# Reading side chains in a fibrillarin minibinder

The binder covers a patch of fibrillarin, a eukaryotic rRNA 2'-O-methyltransferase, where a helical stretch lies beside β-strands and their connecting loops. This surface mixes hydrophobic side chains with polar and charged ones.

Target sequence: MPPGSKVLYLGAASGTTVSHVSDIVGPEGLVYAVEFSHRPGRELINVAKKRTNIIPIIEDARHPHKYRMLIGMVDTIFADVAQPDQGRIVALNAQHFLKNGGHFVISIKASCIDSTAQPEAVFAAEVKKMQADKLKPQEQITLEPYERDHAVVVGVYRPLPKST

Starting binder, 73 residues in three helices: GESIEERLDDAEELYEEAEKNGDDRSALYKVFQLPQLLLRRVEDDDDDDDDEELERRINKLLYKVLERIFRRQ

All structures and binding outcomes here are computed, and none has been checked by experiment. Each variant makes substitutions in the best binder so far, the current lead, and is compared with it.

## Tyrosine 63 to histidine and glutamine 73 to leucine

What happens when helix 3 takes a smaller ring and the tail a hydrophobic residue?

Prediction: The pair is expected to improve binding and becomes the current lead. His63 keeps tyrosine's contacts with target His20 and Ile24 and adds a hydrogen bond to His20. Leu73 trades glutamine's hydrogen bond to target Thr76 for packing against His103 and Val105. Either substitution, or both, could be responsible.

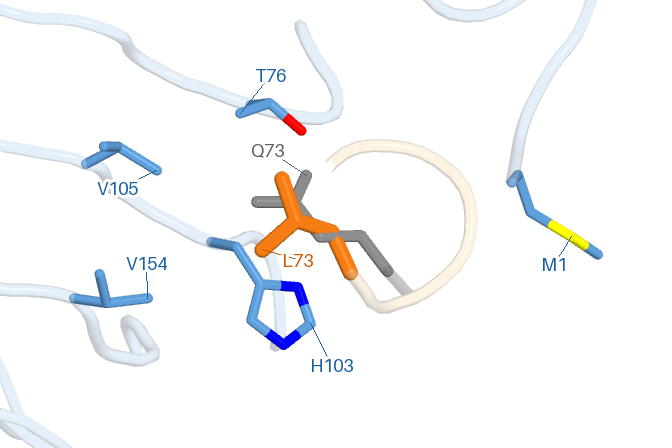
Glutamine 73 to leucine near target Thr76, His103 and Val105, with the old side chain gray, the new one orange and target residues blue. In every panel, a dashed line is a polar contact in that particular model; the text goes by what most predictions agree on, which may be fewer bonds.

## Glutamine 33 to glycine

How does helix 2 respond to losing this side chain?

Prediction: This variant is far inferior by the score. Gln33 rests against target Leu143 and Val152, which glycine hardly reaches. Lost packing and glycine's low helix propensity probably both contribute.

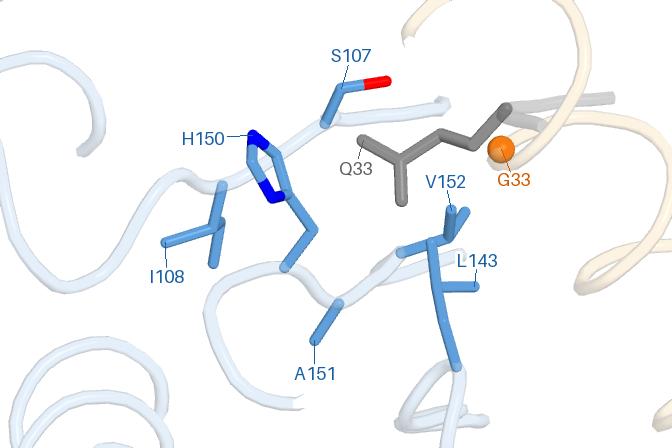
Glutamine 33 to glycine, with target Ser107, Leu143 and Val152.

## Arginine 7 to glutamate and leucine 37 to isoleucine

What follows from reversing a charge in helix 1 while moving a branch in helix 2?

Prediction: Together they are predicted to weaken binding. Arg7 grazes target Tyr146, whereas glutamate finds no lasting partner. Ile37 still meets target His150, but binder Phe32 loses target Val105. The two effects cannot be separated.

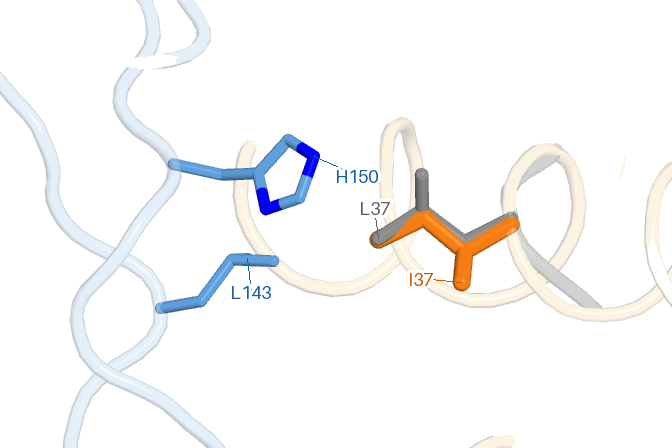
Leucine 37 to isoleucine, with target Leu143 and His150.

## Phenylalanine 70 to tryptophan

How does a larger aromatic ring fare near the end of helix 3?

Prediction: Modelled binding weakens sharply. Phe70 sits among target Val7, Val21, Ile24, Val25 and Phe78. Tryptophan gains Ser5 and a hydrogen bond to the Met1 backbone on the target, but loses Val21. The larger ring may be unable to settle as deeply.

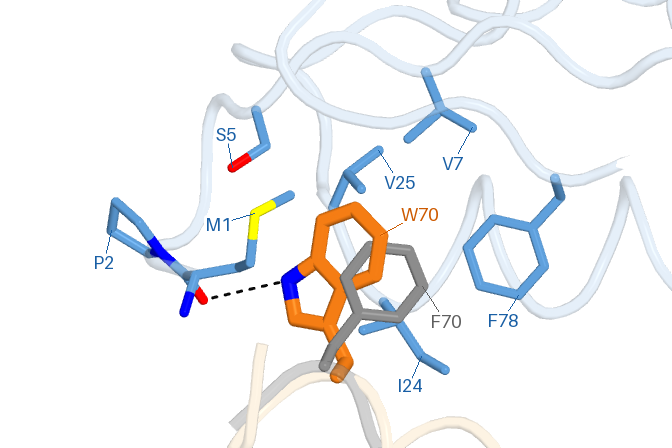
Phenylalanine 70 to tryptophan, with target Met1, Ser5, Ile24 and Phe78.

## Lysine 30 to arginine

Are these two positive side chains interchangeable in helix 2?

Prediction: Arginine is expected to impair binding severely. Lys30 lies along target Ile141 and Leu143 and hydrogen-bonds to the Glu144 backbone. Arginine bonds to the Thr142 backbone instead and loses Ile141. Since the charge is unchanged, geometry likely matters here.

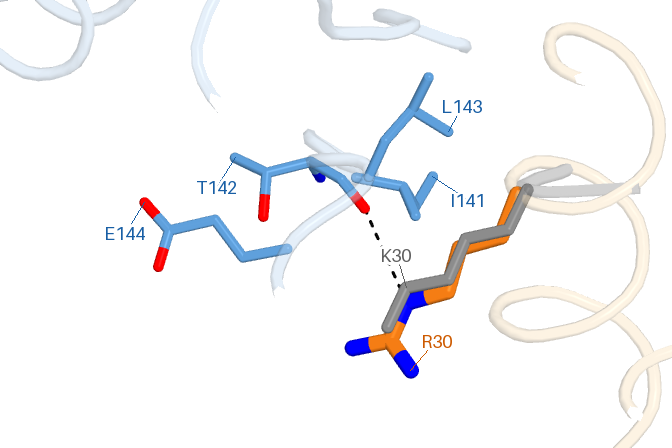
Lysine 30 to arginine, with target Ile141, Thr142, Leu143 and Glu144.

## Leucine 37 to phenylalanine

What does an aromatic ring do at this helix 2 position?

Prediction: The score puts this variant far below the current lead. Leucine touches target His150, while phenylalanine makes no consistent contact, and binder Phe32 again loses target Val105. The rigid ring probably fits the space poorly.

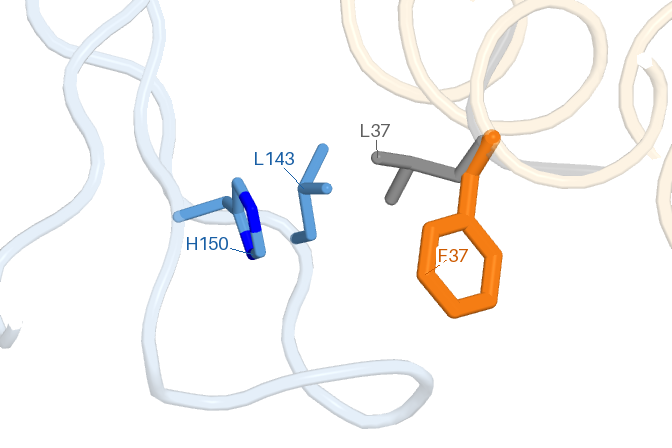
Leucine 37 to phenylalanine, beside target Leu143 and His150.

## Leucine 73 to asparagine

What if the last residue becomes small and polar?

Prediction: Binding is predicted to weaken. Asparagine gives up leucine's contacts with target His103 and Val105 and touches Met1 instead. This suggests that the strand surface prefers a hydrophobic partner.

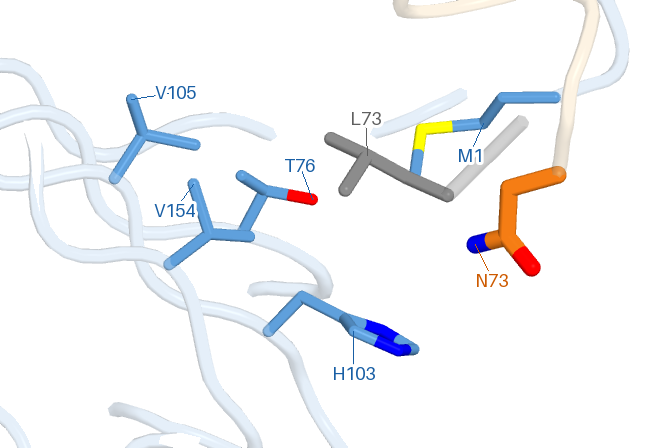
Leucine 73 to asparagine, with target Met1, His103 and Val105.

## Phenylalanine 70 to methionine

How does a flexible chain compare with the ring?

Prediction: Methionine is predicted to strengthen binding, and this variant becomes the current lead. It keeps target Val21, Ile24 and Phe78, releases Val7 and Val25, and gains packing and a backbone hydrogen bond with Met1. Tryptophan also reaches Met1, so an adaptable fit that retains Val21 is the likelier explanation.

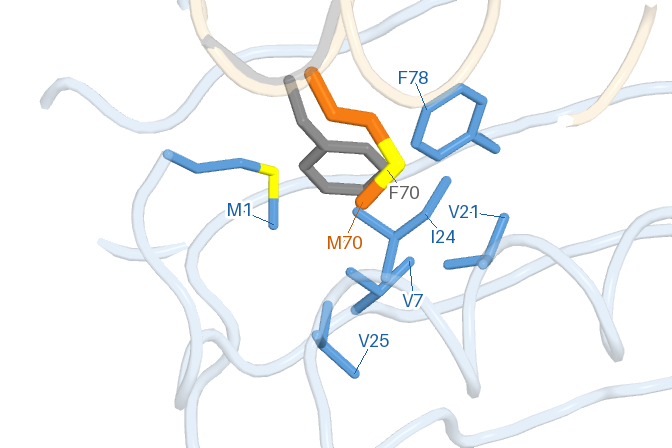
Phenylalanine 70 to methionine, with target Met1, Val21, Ile24 and Phe78.

## Asparagine 59 to glutamine

Does the length of this helix 3 amide matter?

Prediction: Computed binding is essentially unchanged, so Asn59 stays. Both amides hydrogen-bond to target His20. Glutamine shifts its packing from His20 to Thr16, apparently an even trade.

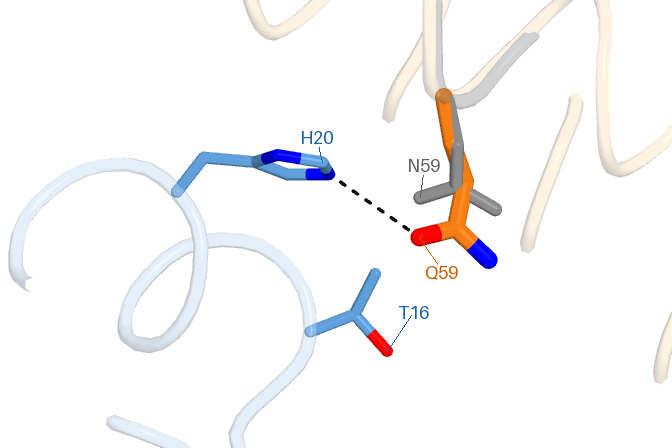
Asparagine 59 to glutamine, with target Thr16 and His20.

## Tyrosine 29 to aspartate

What happens when a short acid replaces this helix 2 ring?

Prediction: A large loss of binding is predicted. Tyr29 covers target Ile141 and Val154. Aspartate keeps only Ile141 and brings negative charge close to target Glu139, while binder Lys30 loses its packing. Repulsion and lost hydrophobic cover are both plausible causes.

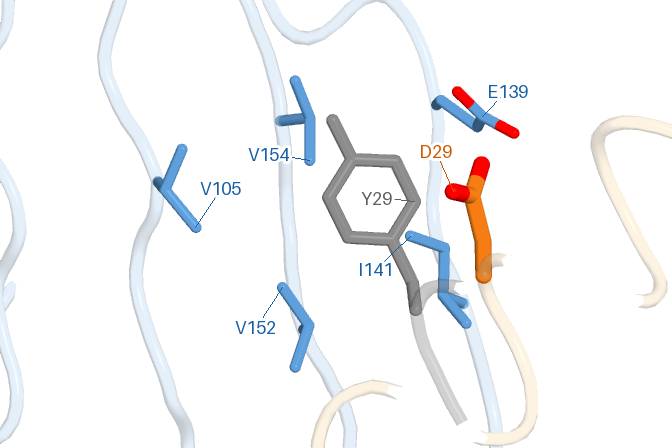
Tyrosine 29 to aspartate, with target Glu139, Ile141 and Val154.

## Leucine 14 to tyrosine

How does helix 1 fare with a bulkier residue here?

Prediction: By the score, the variant is markedly inferior. Both residues touch target Tyr146, but binder Lys30 now loses its hold on target Leu143 and the Glu144 backbone. The added bulk may disturb the neighboring contacts.

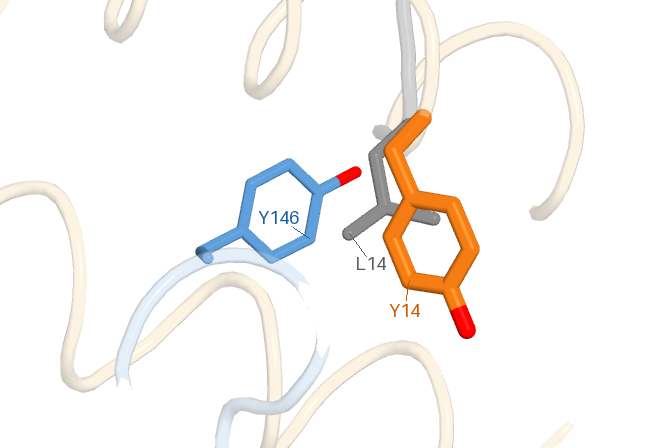
Leucine 14 to tyrosine, with target Tyr146.

## Arginine 7 to tyrosine and methionine 70 to isoleucine

What comes of pairing a ring in helix 1 with a branched chain in helix 3?

Prediction: The combination is expected to impair binding. Arg7 in the current lead hydrogen-bonds to the backbone of target Tyr146, which tyrosine only brushes. Ile70 keeps methionine's partners. The lost bond is a candidate cause, but neither substitution is tested alone.

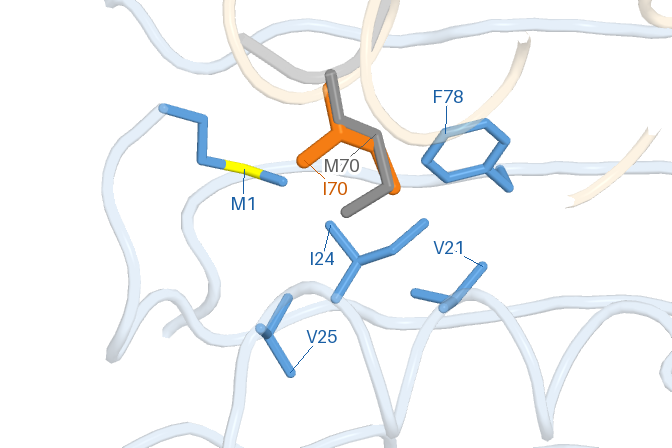
Methionine 70 to isoleucine, with target Met1, Val21, Ile24 and Phe78.

## Asparagine 59 to glutamine and glutamate 67 to lysine

What if the longer amide comes with a charge reversal in helix 3?

Prediction: The score is about level, and the current lead stands. Gln59 keeps the hydrogen bond to target His20, and Lys67 lies against target Ile24 as glutamate does. That contact probably uses the side chain's carbon atoms, whichever charge it carries.

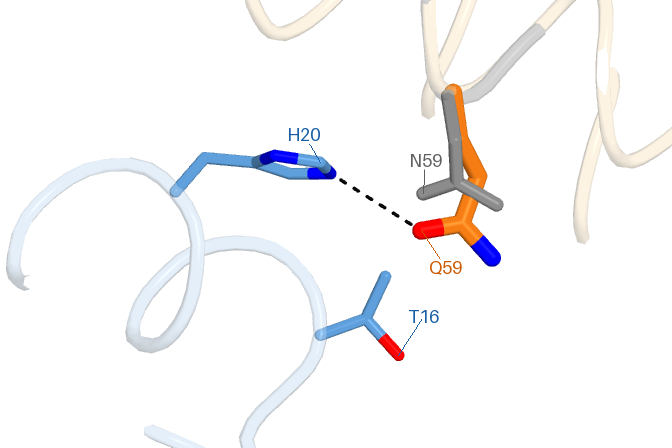
Asparagine 59 to glutamine, near target Thr16 and His20.

## Tyrosine 29 to lysine

How does a positive charge do in place of this ring?

Prediction: Lysine is predicted to weaken binding greatly. Like aspartate, it keeps target Ile141, loses Val154 and costs binder Lys30 its packing. With both charges faring poorly, the missing ring is a better shared explanation than repulsion.

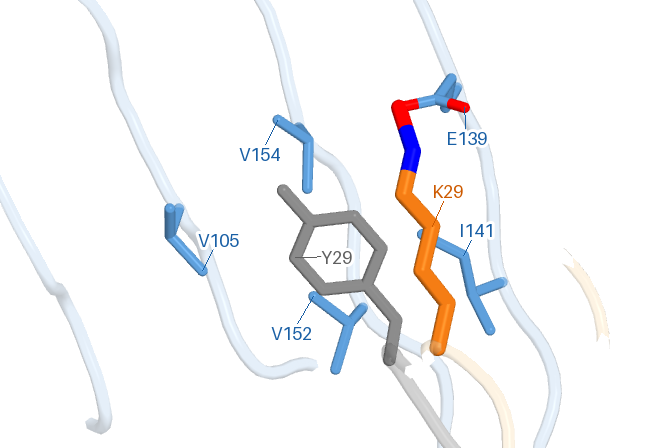
Tyrosine 29 to lysine, with target Glu139, Ile141 and Val154.

## Arginine 71 to proline

What does proline do at the end of helix 3?

Prediction: This variant is superior by the score and becomes the current lead. Arg71's backbone hydrogen bond with target Met1 disappears, and proline has no stable partner. Elsewhere, binder Leu34, Gln36 and Leu37 gain contact with target Leu143, Thr17 and Glu147 respectively, while binder Met70 loses Phe78. Proline may constrain the tail, but the local contacts do not explain the gain.

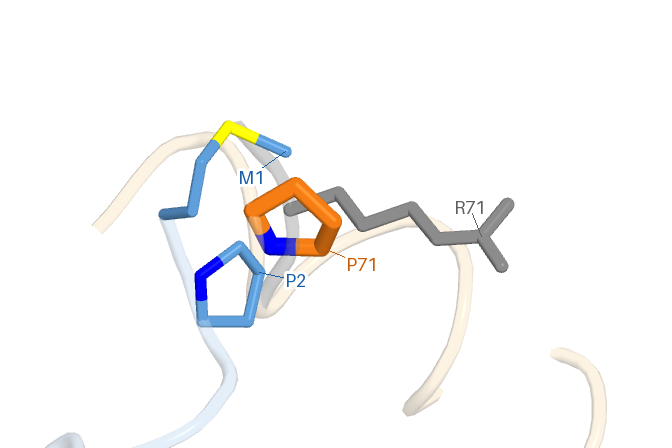
Arginine 71 to proline, with target Met1 and Pro2.

## Phenylalanine 32 to tyrosine

Does a hydroxyl on this helix 2 ring make a difference?

Prediction: Modelled binding hardly moves, so Phe32 stays. Tyrosine keeps target Phe78 and Val105 and adds Val152. Binder Gln33 loses its hydrogen bond to target Ser107, perhaps offsetting that addition.

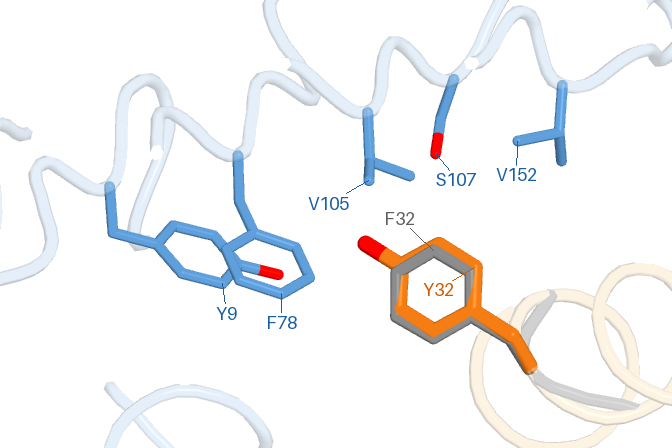
Phenylalanine 32 to tyrosine, with target Phe78, Val105 and Val152.

## The final design and what the target wants

The best design carries tyrosine 63 to histidine, phenylalanine 70 to methionine, arginine 71 to proline and glutamine 73 to leucine. It is far superior to the start by the score, and its interface is predicted with confidence.

Final binder: GESIEERLDDAEELYEEAEKNGDDRSALYKVFQLPQLLLRRVEDDDDDDDDEELERRINKLLHKVLERIMPRL

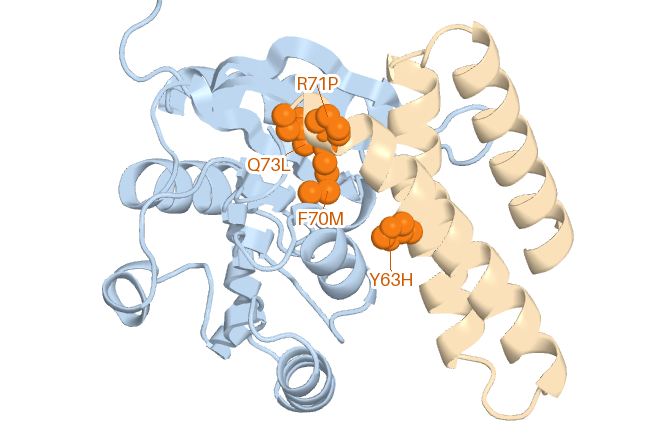
The whole final complex, with the target pale blue, the binder pale orange and side chains that differ from the start as orange spheres.

Along the target's strands and loops, the predictions favor a closely fitted helix 2. That means an aromatic Tyr29 over target Ile141 and Val154, Lys30 reaching the Glu144 backbone, Gln33 against Leu143 and Val152, and Leu37 against His150. Binder position 32 accepts phenylalanine or tyrosine. In helix 1, Leu14 suits target Tyr146, and Arg7 ends up pairing with Glu147, though its role is never isolated.

On the target's helical side, they favor hydrogen-bonding residues at binder positions 59 and 63 facing His20, with His63 supported only as part of a pair. Flexible, hydrophobic Met70 suits target Val21 and Ile24. Pro71 follows it, and a hydrophobic Leu73 covers target His103 and Val105.

The predictions argue against charged residues at binder position 29, arginine at 30, glycine at 33 and asparagine at 73. They also argue against added bulk in the form of tyrosine at 14, phenylalanine at 37 or tryptophan at 70.